# Mutating a minibinder against a putative pre-16S rRNA nuclease

The starting design was an 87-residue helical minibinder set against a putative pre-16S rRNA nuclease from Phycisphaerae. All structures and binding outcomes were computed, not measured.

Target: MFNRGSHSMRYLAIDLGARRTGLAFGDDETVIATPHDTVVTSDPEQRLVLILREIEREQPDALVIGLPLNMDGTEGPGAKEARSVAEELTRRTGLTAHLADERLSTAEADEQMSGHGLTRKDKKNRRDALAAAAILRRFLESLNQPGDPDAASDASPN

Starting binder: SSEEELARLRRELAEWARKLAEKVRRSGDPEQQKLLPYAERFAEDPSVENARELLERYERMPAHVWMEYNEDIKRLMRLLGAVVRLR

The two are predicted to dock like this:
Amino acid sequence: MFNRGSHSMRYLAIDLGARRTGLAFGDDETVIATPHDTVVTSDPEQRLVLILREIEREQPDALVIGLPLNMDGTEGPGAKEARSVAEELTRRTGLTAHLADERLSTAEADEQMSGHGLTRKDKKNRRDALAAAAILRRFLESLNQPGDPDAASDASPN
Amino acid sequence: SSEEELARLRRELAEWARKLAEKVRRSGDPEQQKLLPYAERFAEDPSVENARELLERYERMPAHVWMEYNEDIKRLMRLLGAVVRLR
Repeated sequence: MFNRGSHSMRYLAIDLGARRTGLAFGDDETVIATPHDTVVTSDPEQRLVLILREIEREQPDALVIGLPLNMDGTEGPGAKEARSVAEELTRRTGLTAHLADERLSTAEADEQMSGHGLTRKDKKNRRDALAAAAILRRFLESLNQPGDPDAASDASPN
Repeated sequence: SSEEELARLRRELAEWARKLAEKVRRSGDPEQQKLLPYAERFAEDPSVENARELLERYERMPAHVWMEYNEDIKRLMRLLGAVVRLR
């Protein structure tokens, strides 16, 4: 059984993309993940600045960064970047940055992406924020399943 | 005190939930009107369960509805989280 001295935590989730980075926020008490926004830039330094601005605005207690994995569990394209961004955000903010396996949310994102090809630019931004929310929701759900350490990955920079 | 803070947060949550329902009710957009039953239910009982139903419906709305209500939804979910933390 878990400790009753609950330390309710608010999270900002980040789903990095080459041009579009989805953001979502939520907390472990309600286990609600709300799509937040999308950062649109191809410049990695500007992306970092914009993410830091969102962290300052939202004041989360911790971060969740999507970790792209291949279906066989090896790190996929973008995993090194995700780890690098997580480390830098922790260095700049002092917040723990959890790396979350995004394979578990891919089927839901793929369905939305199929309809996406017929949509306008705003629907792309919405889709990216929804993907970040799906990653966060699964992460929050894993925290509420005690006794399953594989369900909650932790990024070691903390 | 904790009890005073909880009561204040509950009033604030109820106020903003009612404001959301009013905003939706006054909209002339048929897509926005699809949120109304969920917004009204949440305003009558701002529970986690009703929040989830509202959010699930909101997530299926067109992008222009999402952009219109994004800040309202974020505020309500933060307030609900704060209420639940103190409960």

The binder sat on the target through helices 3 and 4. Its V48, M77 and V84 covered target E29, T30 and I32, while its W66 lay against target P35, R126 and A129. The backbones of binder E59 and M61 hydrogen-bonded to target R126, and binder R78 formed a salt bridge with target E58.

## Step 1: A51->L and K74->R

With A51->L and K74->R, the binder was predicted to perform like the starting design, which remained the current lead. In helix 3, L51 settled onto target I32. In helix 4, R74 kept lysine's contact with target H36 and reached F25 and E58, but repulsion from target R57 may have offset the gains.

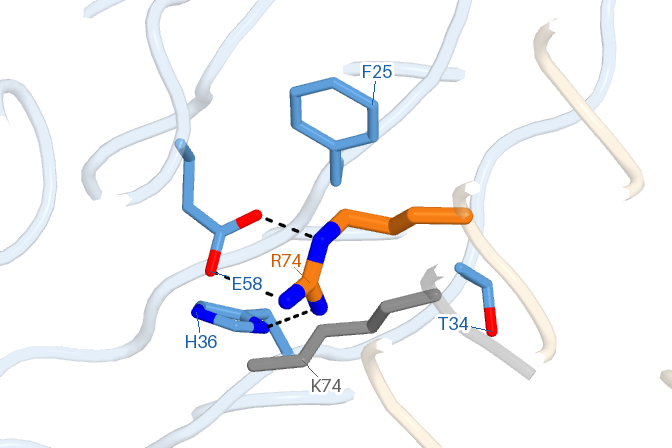
K74->R (old side chain gray, new orange) beside target F25, T34, H36 and E58 (blue). Throughout, dashed lines are the polar contacts of just the one model drawn; a bond that most other predictions lack is treated as absent in the text.

## Step 2: R85->K

The R85->K variant was predicted to bind worse than the current lead. Near the end of helix 4, arginine had rested on target S8. Lysine kept the charge but paired with target D61 in a shifted pose, suggesting that charge alone was insufficient.

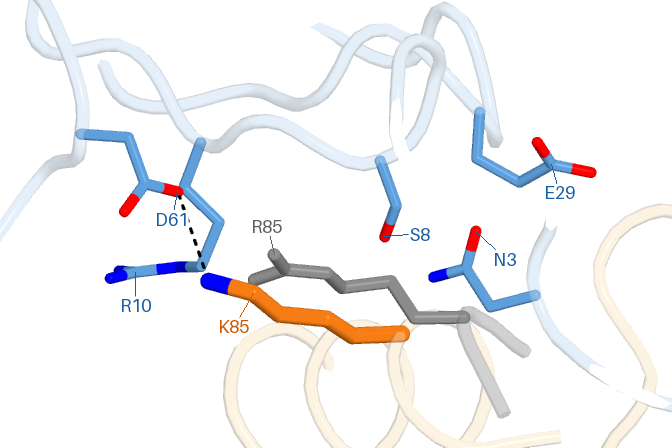
R85->K with target S8, R10, E29 and D61.

## Step 3: R52->L and R78->T

R52->L and R78->T severely undermined the modelled interaction. R52 had hydrogen-bonded to the backbone of target T30, and R78 had paired with target E58. Leucine's side chain cannot hydrogen-bond and threonine is uncharged, but the variant could not be placed reliably enough to check either explanation.

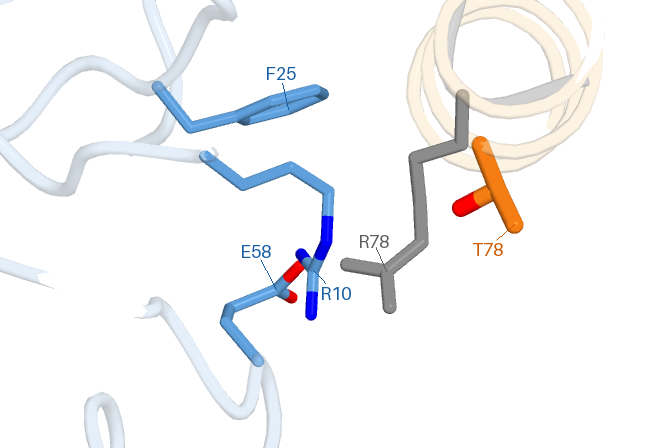
R78->T, overlaid on the earlier pose, with target R10, F25 and E58.

## Step 4: K74->Q, L80->M and R85->A

Predicted binding deteriorated after K74->Q, L80->M and R85->A. Q74 added a hydrogen bond to target H36, and position 80 stayed peripheral. The small A85 only grazed target S8, a possible cost, though the whole binder also shifted.

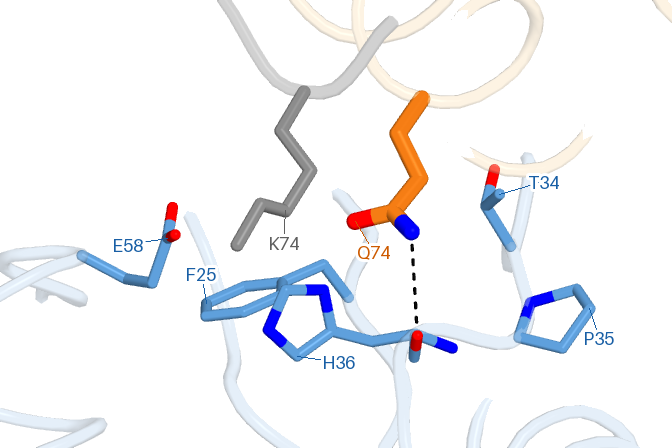
K74->Q with target F25, H36 and E58.

## Step 5: R52->G, R60->E and K74->E

Computed affinity diminished with R52->G, R60->E and K74->E. Glycine, which also tends to destabilize helices, lost the hydrogen bond to target T30. E60 made no lasting contact, and E74 hydrogen-bonded to target H36 but brought negative charge toward target E58. Any of these could have contributed.

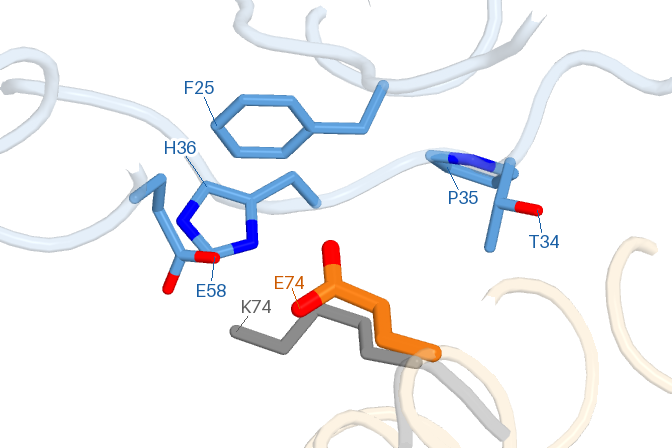
K74->E with target F25, H36 and E58.

## Step 6: E59->A

With E59->A, the binder was predicted to underperform the current lead. This helix 3 position kept its backbone bond to target R126 but lost its packing against target P35 and L130. The pose moved, suggesting that the longer side chain had helped seat the helix.

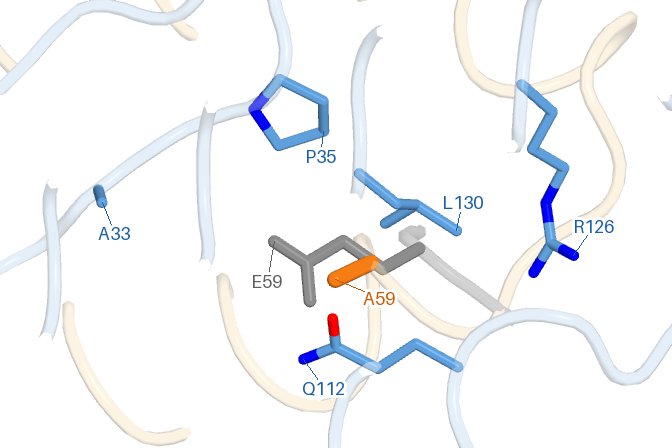
E59->A with target P35, R126 and L130.

## Step 7: Y58->W, R60->L and R78->A

The variant carrying Y58->W, R60->L and R78->A had worse predicted binding. W58 reached target P35 and L60 remained marginal, while A78 gave up target F25 and the salt bridge to E58. That loss may have outweighed the new packing.

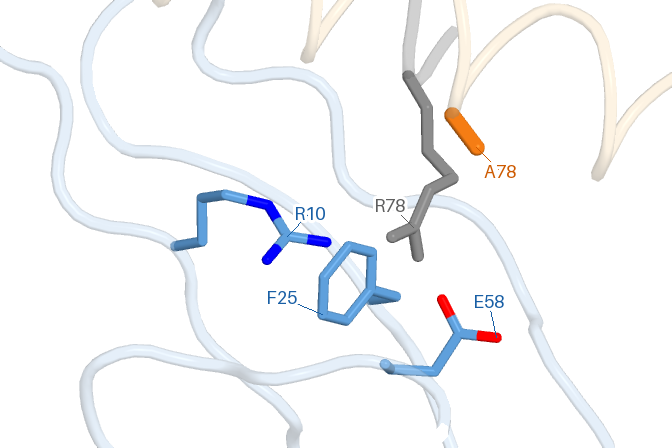
R78->A with target R10, F25 and E58.

## Step 8: W66->F and R78->K

W66->F and R78->K reinforced the modelled interaction, and both helix 4 mutations entered the current lead. The smaller ring stayed on target P35 and R126 and exchanged A129 for L130, while lysine preserved the salt bridge to target E58. Binder H64, M67 and R85 gained contacts with target L118, D122 and D27, respectively, so the pair may have let the helix settle better.

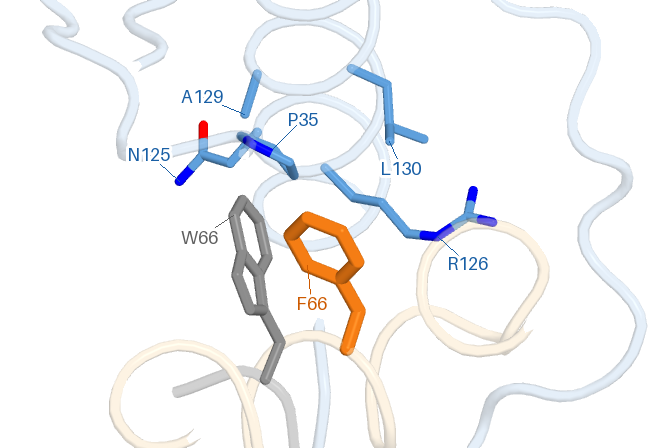
W66->F with target P35, R126, A129 and L130.

## Step 9: F66->H and R85->Y

Predicted binding deteriorated sharply after F66->H and R85->Y. The more polar histidine left the patch formed by target P35, R126 and L130. Tyrosine traded the salt bridge with target D27 for contacts near the target's N-terminus. The binder moved, and its backbone bonds to target R126 broke.

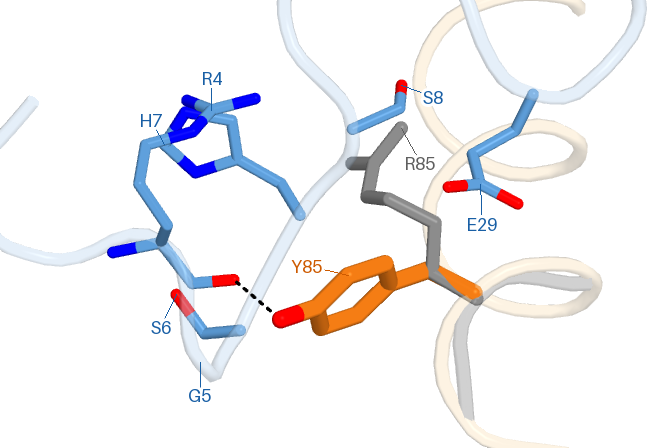
R85->Y with target R4, G5, H7 and E29, the old binder overlaid on the new pose.

## Step 10: V48->H and E59->Q

Computed affinity fell steeply with V48->H and E59->Q. H48 lost valine's packing against target T30, and the neutral Q59 lost a salt bridge that E59 made with target R137 in the current lead. Both losses plausibly loosened helix 3, and the pose changed.

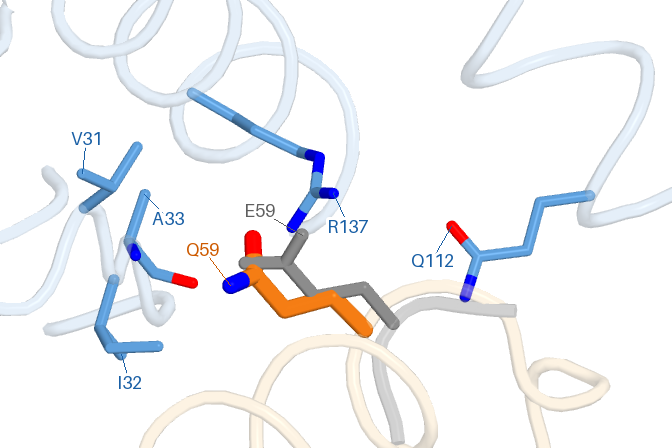
E59->Q with target A33, Q112 and R137, the old binder overlaid on the new pose.

## Step 11: E31->I, M67->N and K74->Y

With E31->I, M67->N and K74->Y, the binder was predicted to match the current lead, and the mutations were not kept. Position 31, in helix 2, lay off the interface. Y74 spread over target F25, T34, H36 and E58, whereas N67 lost methionine's packing against target D122 and N125. Gain and loss may have cancelled.

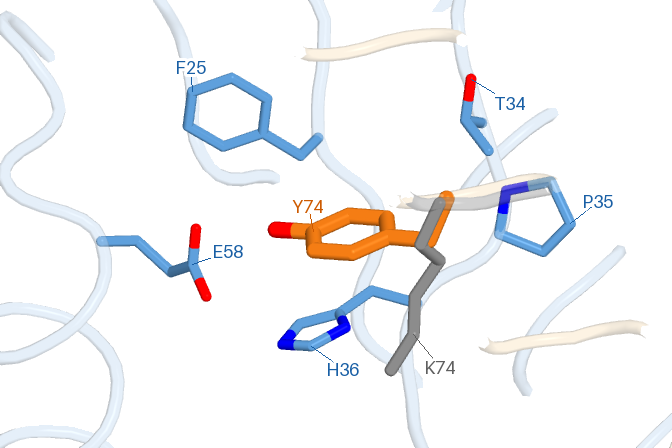
K74->Y with target F25, T34, H36 and E58.

## Step 12: M77->Q and V84->N

The variant with M77->Q and V84->N was predicted to bind far worse. M77 had covered target I32 and T34, and V84 target E29 and T30. Polar amides probably suited that packing poorly, although no dependable pose emerged to show it.

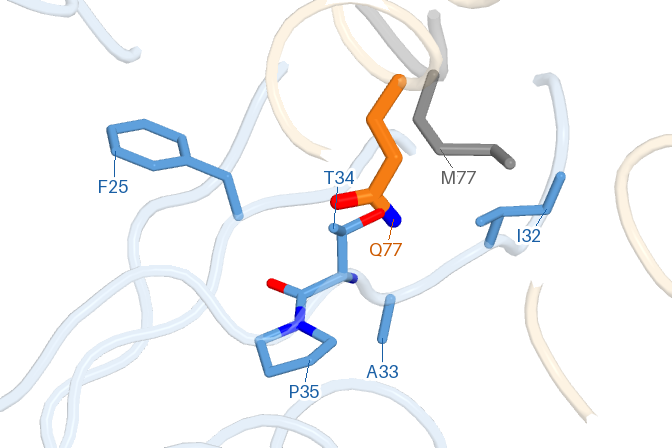
M77->Q, overlaid on the earlier pose, with target F25, I32 and T34.

## Step 13: F66->H and M77->L

F66->H and M77->L greatly weakened the modelled interaction. H66 held only target P35, and L77 left target I32 and T34 for F25. As in the earlier H66 variant, the binder shifted and lost its backbone bonds to target R126, casting suspicion on histidine without isolating it.

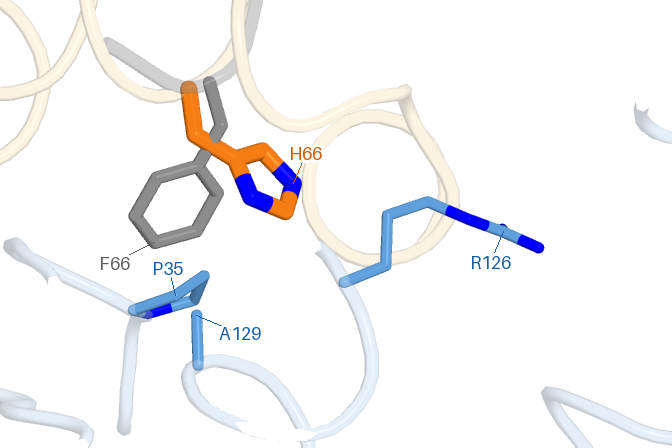
F66->H with target P35, R126 and A129, the old binder overlaid on the new pose.

## Step 14: E59->K, A63->F and L80->V

Predicted binding deteriorated greatly after E59->K, A63->F and L80->V. K59 still lay against target L130, but the reversed charge could not pair with target R137. The bulky F63 met target D122, N125 and R126 in place of K123, perhaps driving the accompanying shift. V80 stayed peripheral.

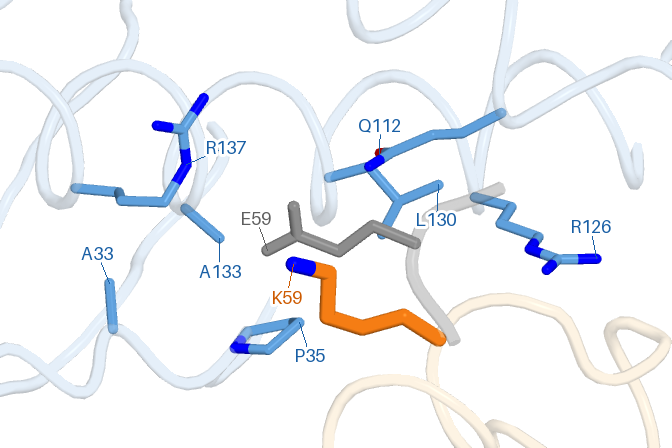
E59->K with target P35, R126, L130 and R137.

## Step 15: K74->L

Computed affinity improved with K74->L, which joined the current lead. Lysine had touched target H36 and hydrogen-bonded to its backbone. Leucine gave up that bond but packed across target F25, H36 and E58, suggesting that nonpolar coverage was worth more here.

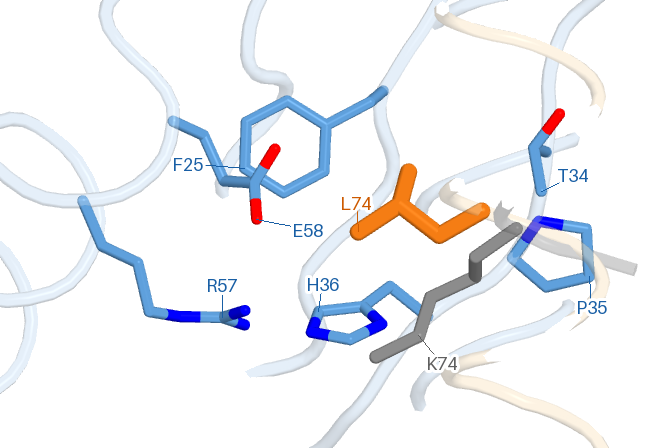
K74->L with target F25, H36, R57 and E58.

## Step 16: E31->D, E59->K and R85->L

With E31->D, E59->K and R85->L, the binder was predicted to fall far short of the current lead. E31 had only brushed the target, whereas E59 had paired with target R137 and R85 had rested on target S8. Charge reversal at 59 was again a plausible cause, but the variant's placement was too uncertain to tell.

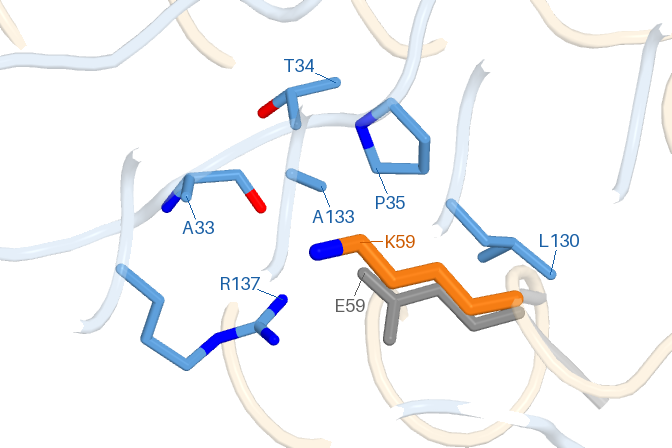
E59->K, overlaid on the earlier pose, with target P35, L130 and R137.

## Step 17: L55->V, M61->V and N70->K

The variant with L55->V, M61->V and N70->K was predicted to bind better and became the current lead. Position 55 moved its packing from target T34 to I32, and V61, in the loop, kept the backbone bond to target R126. K70 replaced a hydrogen bond to the backbone of target H36 with a salt bridge to target D37. That pairing may have helped, though no mutation was tested alone.

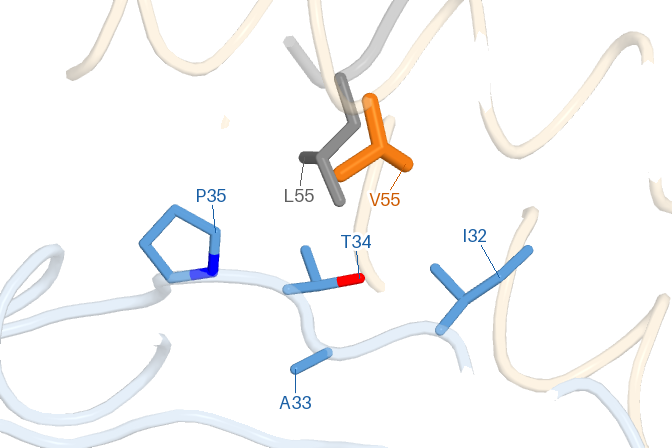
L55->V with target I32, A33, T34 and P35.

## The resulting design

The best design carried L55->V, M61->V, W66->F, N70->K, K74->L and R78->K. It had a confidently modelled interface and was predicted to bind far better than the start.

Final binder: SSEEELARLRRELAEWARKLAEKVRRSGDPEQQKLLPYAERFAEDPSVENARELVERYERVPAHVFMEYKEDILRLMKLLGAVVRLR

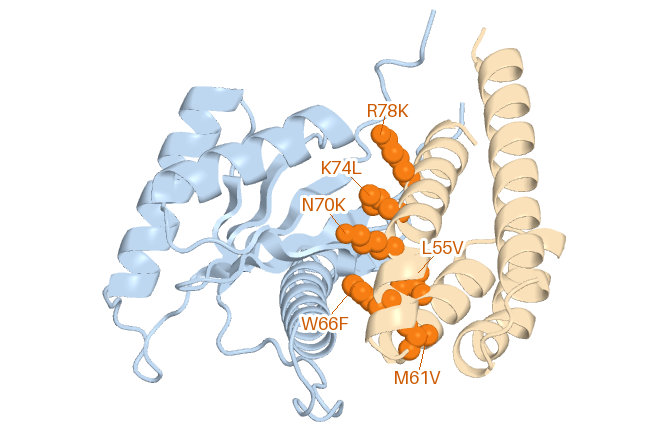
The final complex, with the target pale blue, the binder pale orange and the mutated side chains as orange spheres.

## What this target wants from a binder

The predictions favored nonpolar side chains along binder helix 4: phenylalanine at 66 against target P35 and R126, leucine at 74 over target F25 and H36, methionine at 77 on target I32, and valine at 84 by target T30. Valines at binder 48 and 55 extended that packing. Among the gains, only L74 was shown in isolation.

Around this core they favored complementary charges, with binder E59, K70, K78 and R85 facing target R137, D37, E58 and D27, respectively. Hydrogen bonds also tied binder R52 to target T30, and the binder backbone at 59 and 61 to target R126.

The changes to avoid, mostly inferred from combined mutations, were histidine at 66, polar amides at 77 and 84, bulk at 63, loss of the positive charge at 78, and replacement of binder R52, E59 or R85.